User: The target is [ribosomal protein bS18]-alanine N-acetyltransferase from a Porticoccaceae bacterium. Where does my 65-residue minibinder sit on it?

Target sequence: MSHSERDSNSFSLEKLRKTHLPIIWDMQKSEPYITWSERQFVESYDNVYVLLSGNNEIVGFTAILETPPDAEIHNLFICNELRGRGVGKILLKQAIQMMSAEVENLYLEVSEDNNIAIALYKSLGFEEIGARKNYYRKGSTSSNAIIMHLLI

Starting design: SILEIIIAIVQELLRRLRRERFNNGGEDNEEDDRRYSIAKKLLLILQALYRRMREESSDESEEEQ

Predicted complex (target, then binder):
């Protein structure tokens, strides 16, 4: 049976509730490269948004730290089943709509080699404003972090 | 209020530190990140305190009458 009827419902983004905590903690624990500590997770509580499917199931989350007039994207997680289907864009568009009215500037950092993520951010209106040299290191190679900005 | 002034000062400091991080992706990344992180934490604390003080001040003047 196709999931098209359930997927035809729009995803809905909302602020993290206490009832979501065990669920997203379990989701991130299954990811081999997610390194959030329990303390970091708790400290970010007020700045986490969860993406719900039409069945009210959590399918992703992001952490956006707001220090008006600025905000920073610190994490983006989409469950494996939905990756590569534009769900990250849906999540971020809704997160931007939910930010404090006082937020004027949104920042993020992304590897210069991550062309898919860069294209996603450009499609949302982010512009590159700088770079940090040799920020991402993988073995004997390194790459720059691209600093991107969105005026909201 | 004095807290609003302090917040504005820290907001400007944070803006400067961010520009330094963007334009100086050189060898001092760890120090720049530490300074930036400290300023962000300070701003978060100050903004949370401001919000709480506004709520308490409003409650005292409105509900006690």
């Amino acid at each position: 049976m196709s999931h098209s009827e359930r997927d035809s419902n729009s995803f809905s983004l909302e602020k993290l509730r206490k009832t979501h905590l065990p669920i997203i903690w379990d989701m991130q624990k299954s990811e081999p490269y997610i390194t959030w500590s329990e303390r970091q997770f708790v400290e970010s509580y007020d700045n986490v948004y969860v993406l719900l499917s039409g069945n009210n199931e959590i399918v992703g989350f992001t952490a956006i730290l707001e220090t008006p007039p600025d905000a920073e994207i610190h994490n983006l997680f989409i469950c494996n089943e939905l990756r590569g289907r534009g769900v990250g864009k849906i999540l971020l568009k809704q997160a931007i709509q939910m930010m404090s009215a006082e937020v004027e500037n949104l920042y993020l950092e992304v590897s210069e080699d991550n062309n898919i993520a860069i294209a996603l951010y450009k499609s949302l209106g982010f512009e590159e404003i700088g770079a940090r040299k040799n920020y991402y290191r993988k073995g004997s190679t390194s790459s720059n972090a691209i600093i991107m900005h969105l005026l909201i | 209020s004095i807290l609003e002034i302090i917040i504005a000062i820290v907001q400007e400091l944070l803006r400067r530190l961010r520009r330094e991080r963007f334009n100086n992706g050189g060898e001092d990344n760890e120090e720049d990140d530490r300074r930036y992180s400290i300023a962000k934490k300070l701003l978060l604390i100050l903004q949370a305190l401001y919000r709480r003080m506004r709520e308490e001040s409003s409650d005292e003047s409105e509900e006690e009458q």

Reply: It covers several strands and nearby loops. Binder helix 1 pairs Arg18 with target Asp70 and Arg21 with target Glu109, while helix 2 lies against target Leu65, Thr67 and Glu72. All structures and binding outcomes here are computed, not measured.

User: What happens with binder Leu14 to Phe and Arg21 to Ile?

Reply: The variant ranks worse than the start. Leu14 only grazes target Thr67, but Arg21 forms a salt bridge with target Glu109 that isoleucine cannot make. That loss may matter, though the variant has no reliable pose and neither replacement is isolated.

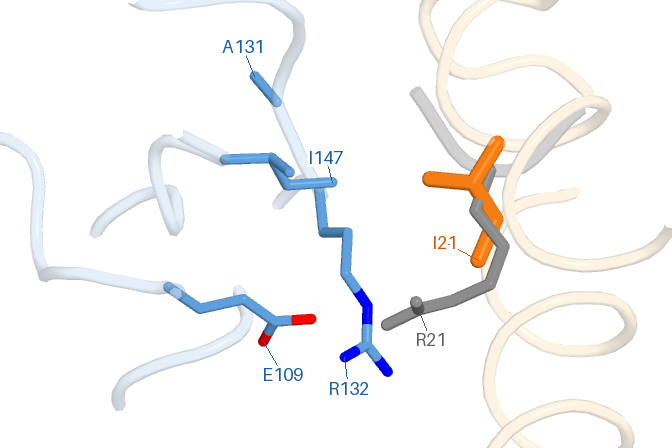
Arg21 to Ile, old side chain gray and new orange, with target Glu109, Ala131, Arg132 and Ile147 in blue. Throughout, dashed lines are the polar contacts of just the one model drawn; the text counts only contacts that most of the models share.

User: And binder Glu63 to Asp?

Reply: The ranking is essentially unchanged, so the start remains the working design. Neither acid holds a contact with the target from this end of helix 2.

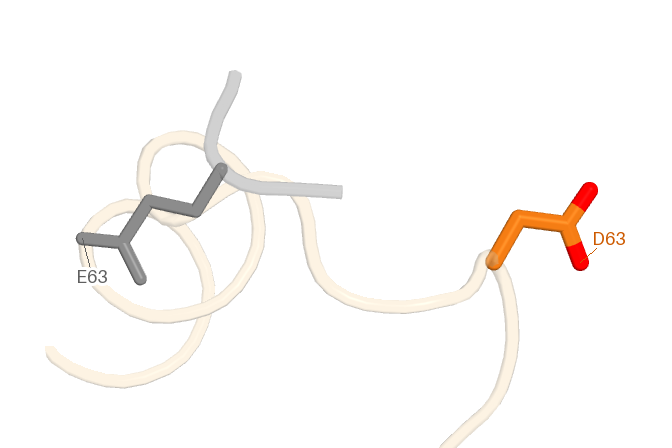
Glu63 to Asp, with no target residue near enough to draw.

User: What about Gln11 to Leu with Gln47 to His?

Reply: This is predicted to destabilize the complex greatly. The binder's glutamines, one on each helix, both hydrogen-bond to the backbone of target Pro68. Leucine cannot do so and histidine has a different reach, which may be why the variant cannot be placed confidently.

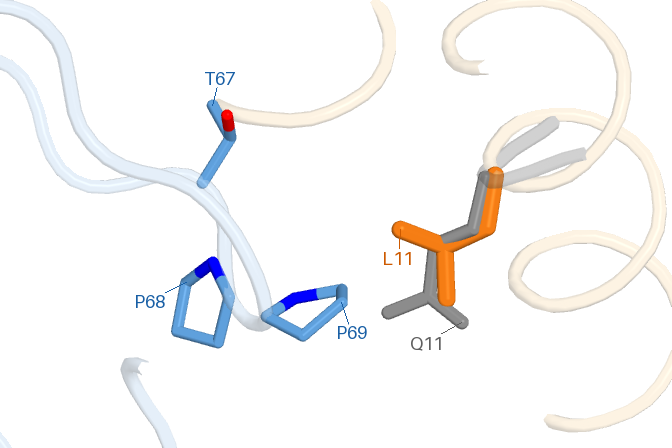
Gln11 to Leu, overlaid on the earlier pose beside target Thr67, Pro68 and Pro69.

User: How about Asp33 to Tyr and Gln47 to Ser, both in helix 2?

Reply: The variant ranks about level and is not kept. Binder position 33 trades a salt bridge with target Arg132 for packing against it, while Ser47 gives up target Thr67 and Pro68. The pose shifts, and new contacts, including a hydrogen bond from binder Arg18 to target Thr67, may compensate.

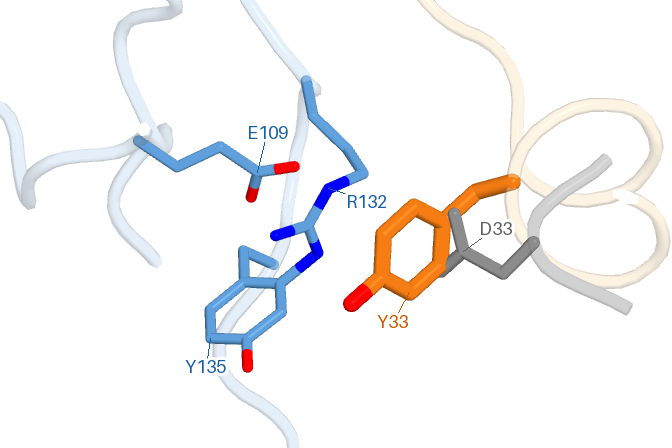
Asp33 to Tyr with target Glu109, Arg132 and Tyr135.

User: What does Gly25 to Ala do in the binder's loop?

Reply: It makes little difference by the score, and glycine stays. With or without the methyl group, this residue only brushes target Lys133.

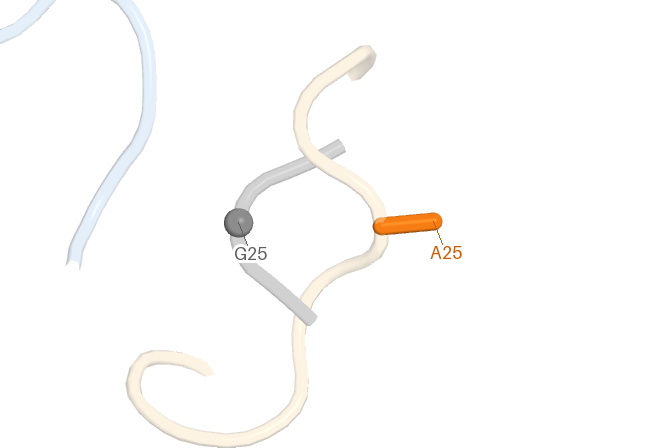
Gly25 to Ala, with no target residue in drawing range.

User: And Arg15 to Ile together with Lys40 to Val?

Reply: These are predicted to stabilize the complex, and the variant becomes the working design. In helix 1, Arg15 grazes target Pro69, whereas Ile15 lightly touches target Thr67 through Asp70. In helix 2, Val40 loses lysine's salt bridge to target Glu72 and sits loosely by target Leu65 and His74. The pose shifts, and binder Arg18 takes up the pairing with Glu72. That handover may help, but neither replacement can be credited alone.

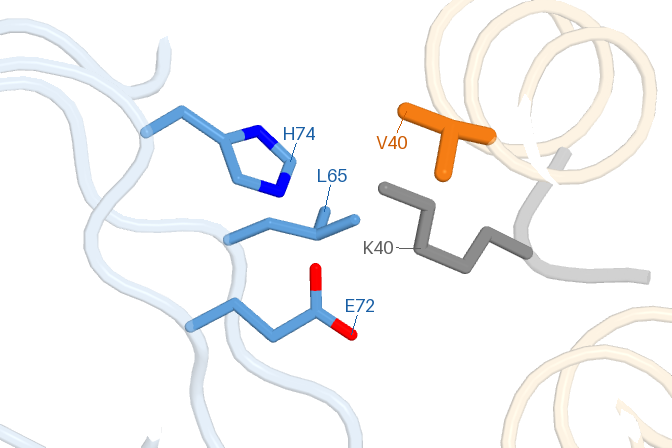
Lys40 to Val with target Leu65, Glu72 and His74.

User: What follows from Arg18 to Gln and Phe22 to Arg in helix 1?

Reply: The variant is far inferior by the score, and its pose is uncertain. Neutral glutamine cannot reproduce Arg18's salt bridges to target Asp70 and Glu72. Phe22 rests on target Tyr107, Ile129 and Ile147, a largely nonpolar patch that probably suits arginine poorly.

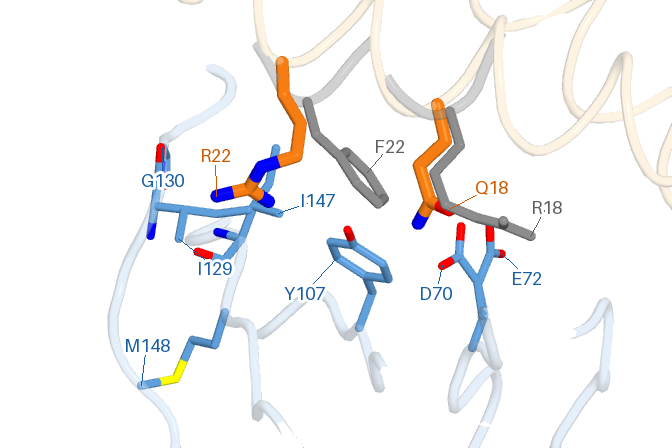
Arg18 to Gln and Phe22 to Arg, overlaid on the earlier pose near target Asp70, Glu72, Tyr107 and Ile129.

User: Suppose Phe22 to Arg comes with Leu44 to Arg instead?

Reply: That also ranks far worse, with no dependable pose. Binder Leu44 lightly touches target Glu43, Ser44, Asn47 and Leu65, where a long, charged residue may fit badly. Both Arg22 variants fare poorly, suggesting that its patch disfavors charge, though neither isolates that replacement.

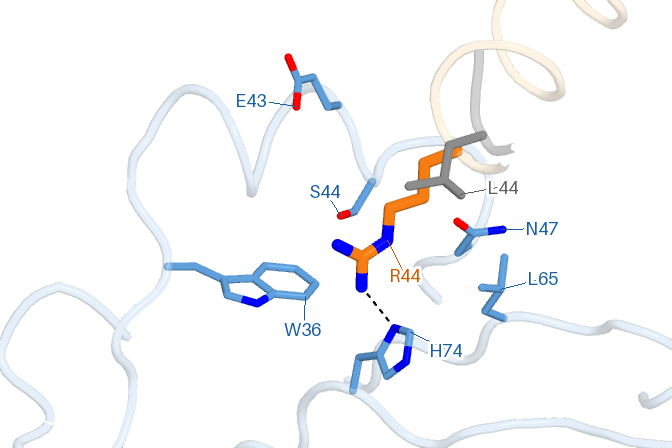
Leu44 to Arg near target Glu43, Ser44, Asn47 and Leu65.

User: And Phe22 to Ile alone?

Reply: It is expected to enhance affinity and joins the working design. Ile22 keeps the packing against target Tyr107 and Ile129 but loses target Ile147. A smaller, branched hydrophobe may fit more comfortably, though the contacts alone do not explain the gain.

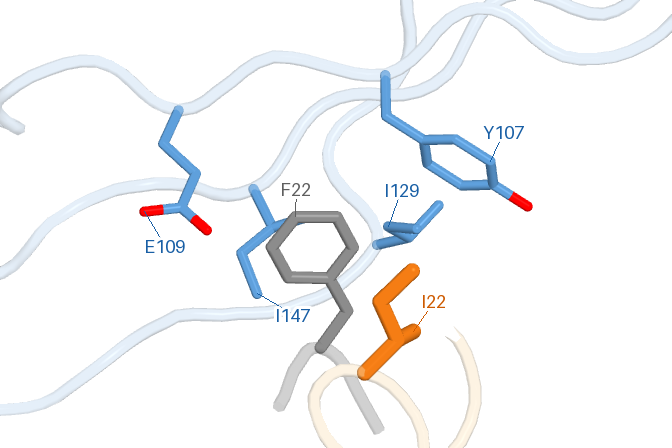
Phe22 to Ile with target Tyr107, Glu109, Ile129 and Ile147.

User: What about Ile15 to Arg with Arg21 to Gln?

Reply: This ranks worse than the working design. Arg15 keeps isoleucine's contact with target Thr67 and adds a hydrogen bond to the backbone of target Pro68. Gln21, however, loses the salt bridge to target Glu109 and only skims target Arg132, which plausibly outweighs the new bond.

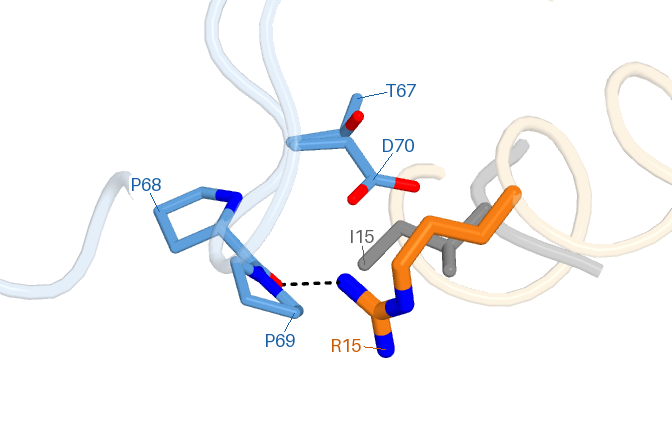
Ile15 to Arg with target Thr67, Pro68, Pro69 and Asp70.

User: How does Asp28 to Asn fare in the binder's loop?

Reply: It is roughly equivalent by the score and is not carried forward. Asp28 has no lasting contact, while Asn28 lies against target Lys133 and hydrogen-bonds to its backbone. That bond may merely replace one to water.

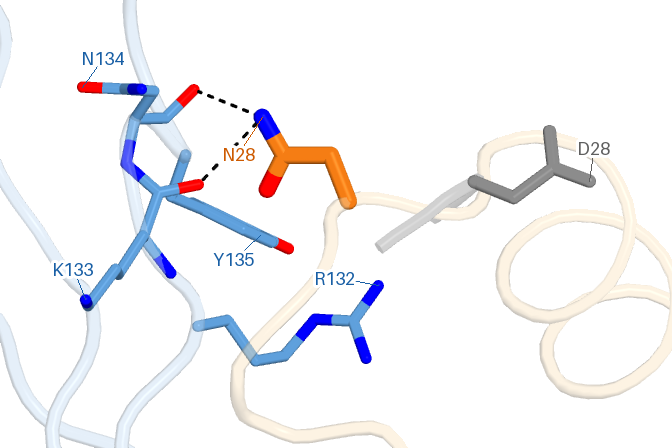
Asp28 to Asn with target Arg132, Lys133, Asn134 and Tyr135.

User: Consider Gln11 to Lys, Arg19 to Tyr, Glu30 to Ile and Asp33 to Met.

Reply: Together they are expected to reduce affinity sharply. Tyr19 loses arginine's salt bridge to target Asp70, and Met33 exchanges one with target Arg132 for packing on target Tyr135. Binder position 11 stays against target Thr67, and position 30 has no steady contact either way. The lost charge pairs are plausible causes.

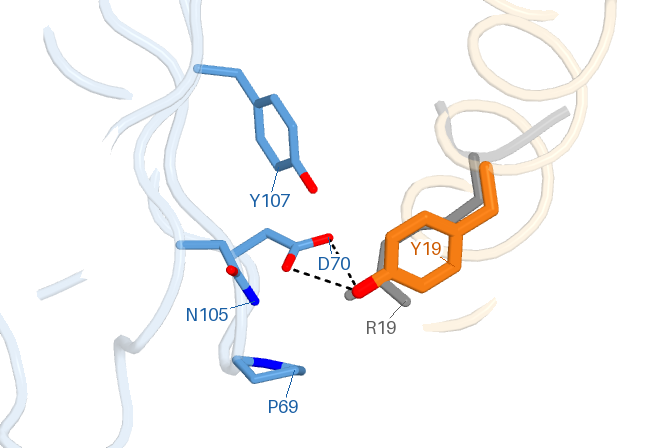
Arg19 to Tyr with target Pro69, Asp70, Asn105 and Tyr107.

User: What does Leu44 to Val do by itself?

Reply: It is predicted to destabilize the complex. Leucine's light contacts with target Glu43, Ser44, Asn47 and Leu65 give way to packing on Glu43, and binder Gln11 loses target Thr67. Leucine's longer reach may help seat the binder.

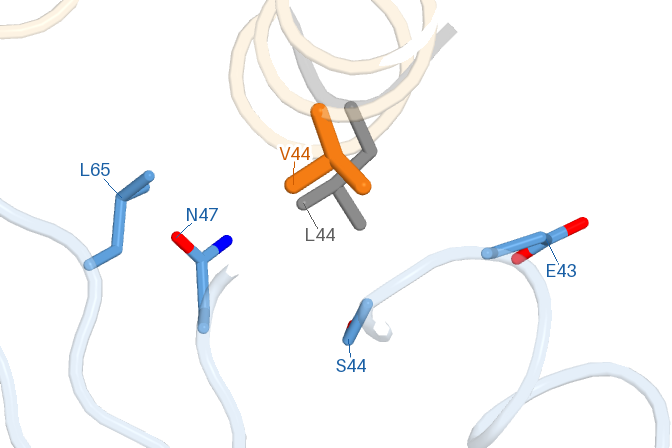
Leu44 to Val with target Glu43, Ser44, Asn47 and Leu65.

User: And Glu63 to Asp on the present working design?

Reply: Again the ranking hardly moves, so glutamate stays. Neither side chain engages the target steadily.

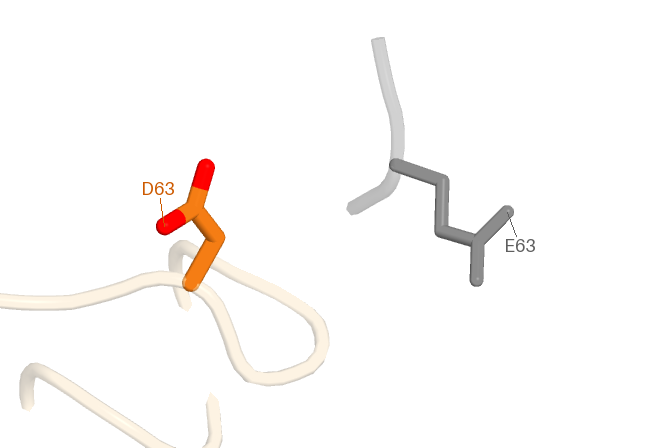
Glu63 to Asp, with no target residue close enough to show.

User: What about Gln11 to Lys, Gly25 to Ala, Asp33 to Asn and Glu64 to Asp?

Reply: This variant is superior by the score and becomes the working design. Ala25 rests on target Arg132, where glycine only grazes target Ala131, and Asn33 gives up the salt bridge to Arg132. Lys11 keeps target Thr67, and position 64 remains without a partner. Elsewhere, binder Arg21 gains a hydrogen bond to target Tyr135, while Ile22 loses target Ile129. A better fit around Arg132 may be responsible, although Ala25 alone makes little difference in the starting design.

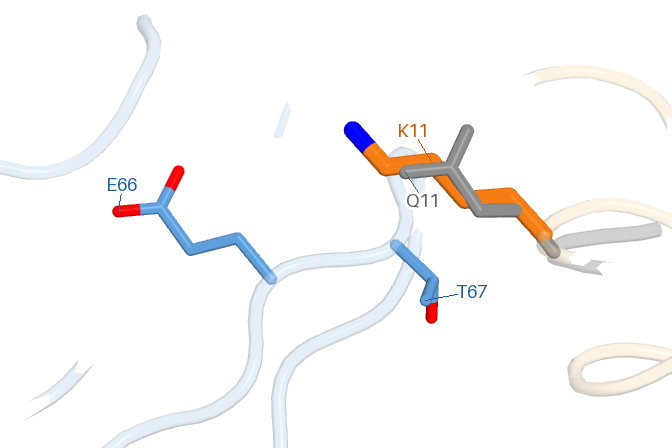
Gln11 to Lys with target Glu66 and Thr67.

User: How do Arg19 to Lys, Ala25 to Leu, Lys41 to Glu and Leu43 to Met compare?

Reply: They rank far worse. Lys19 loses the salt bridge to target Asp70 despite keeping its charge. Glu41 pairs with target Arg39 but puts a negative charge beside target Glu43, lysine's former partner. Leu25 spreads over target Gly130 through Arg132 and Ile147, and position 43 moves from target Leu65 to Thr67. The wider packing apparently cannot offset the disrupted charge pairs.

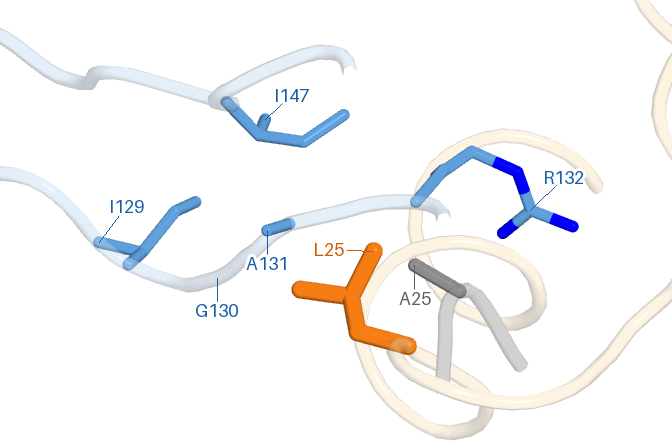
Ala25 to Leu near target Gly130, Ala131, Arg132 and Ile147.

User: And Arg18 to Tyr with Arg21 to Leu?

Reply: The pair is expected to reduce affinity greatly, and no trustworthy pose emerges. These binder arginines pair with target Asp70, Glu72 and Glu109 and hydrogen-bond to target Thr67 and Tyr135. Uncharged replacements probably leave those acids poorly partnered.

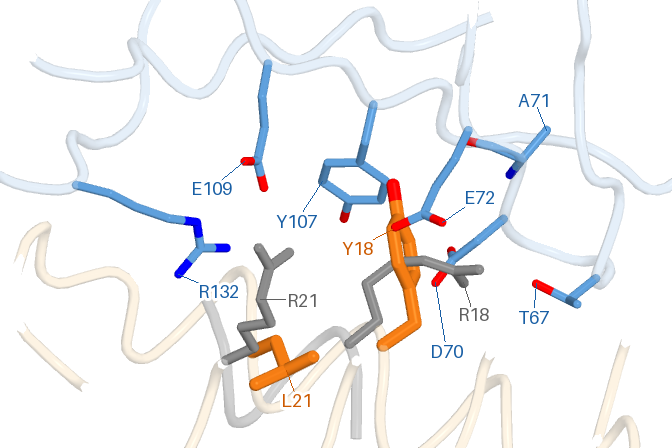
Arg18 to Tyr and Arg21 to Leu, overlaid on the earlier pose near target Asp70, Glu72, Glu109 and Arg132.

User: What happens with Leu14 to Trp and Leu43 to Phe?

Reply: By the score, the result is far inferior. Trp14 extends beyond leucine's contact with target Thr67 to reach target Leu65 and hydrogen-bond to Glu72. Phe43, though, loses Leu65, and binder Arg21 loses its hydrogen bonds to target Arg132 and Tyr135. The bulky rings may disturb how the helices sit.

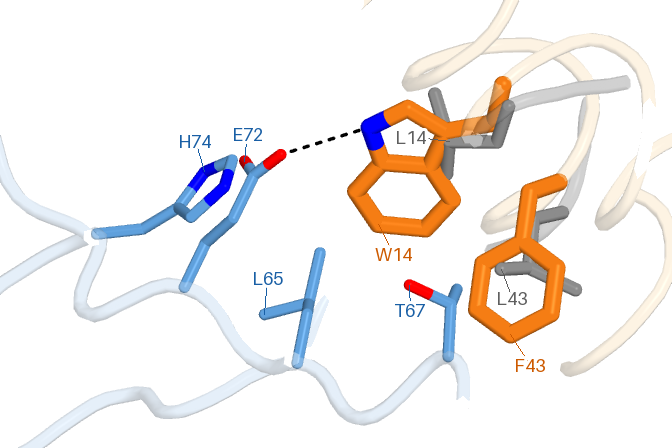
Leu14 to Trp and Leu43 to Phe with target Leu65, Thr67, Glu72 and His74.

User: What about Ala25 to Arg, Tyr36 to His, Val40 to His and Leu44 to Val?

Reply: The variant ranks worse. Arg25 loses alanine's packing on target Arg132, and His36 keeps tyrosine's hydrogen bond to target Glu72 but not to target His74. His40 bonds to His74 instead while retaining target Leu65, and Val44 touches target Ser44 as well as Glu43. Val44 may contribute, given its earlier result alone, but these mixed changes point to no single cause.

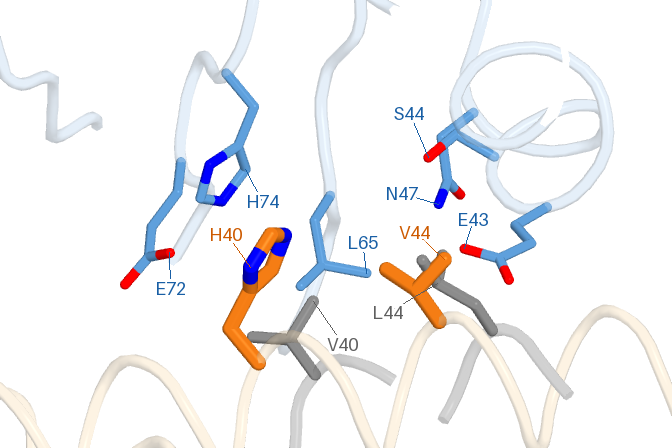
Leu44 to Val and Val40 to His near target Glu43, Ser44, Leu65 and His74.

User: Which design is best overall?

Reply: It is the working design carrying Lys11, Ile15, Ile22, Ala25, Asn33, Val40 and Asp64. It ranks far better than the start, and its interface is predicted with confidence.

Final design: SILEIIIAIVKELLIRLRRERINNAGEDNEEDNRRYSIAVKLLLILQALYRRMREESSDESEEDQ

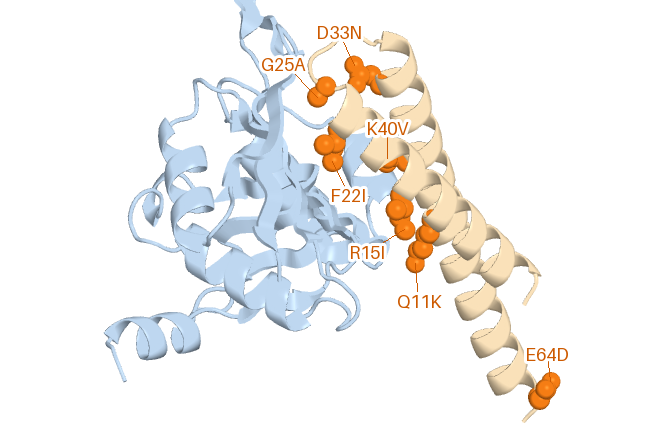
The final complex, with the target pale blue, the binder pale orange and side chains that differ from the start as orange spheres.

User: What does this target want from a binder?

Reply: The predictions favor arginines on helix 1 facing the target's acids: Arg18 at Asp70 and Glu72, Arg19 at Asp70, and Arg21 at Glu109. On helix 2, Lys41 and Arg51 pair with target Glu43 and Asp46, and Tyr36 hydrogen-bonds to target Glu72 and His74.

Around these, they favor moderately sized hydrophobes: Leu14 and Ile15 on target Thr67, Ile22 on target Tyr107, Val40 and Leu43 on target Leu65, and Leu44 on target Glu43, with a small Ala25 against target Arg132. Isoleucine over phenylalanine at binder position 22 and leucine over valine at 44 rest on single replacements, while the other preferences are inferred from combined variants or contacts.

The predictions disfavor variants that remove the binder's arginines at 18, 19 or 21, put charge at 22, reverse the charge at 41, or place large aromatics at 14 and 43, even when new contacts appear.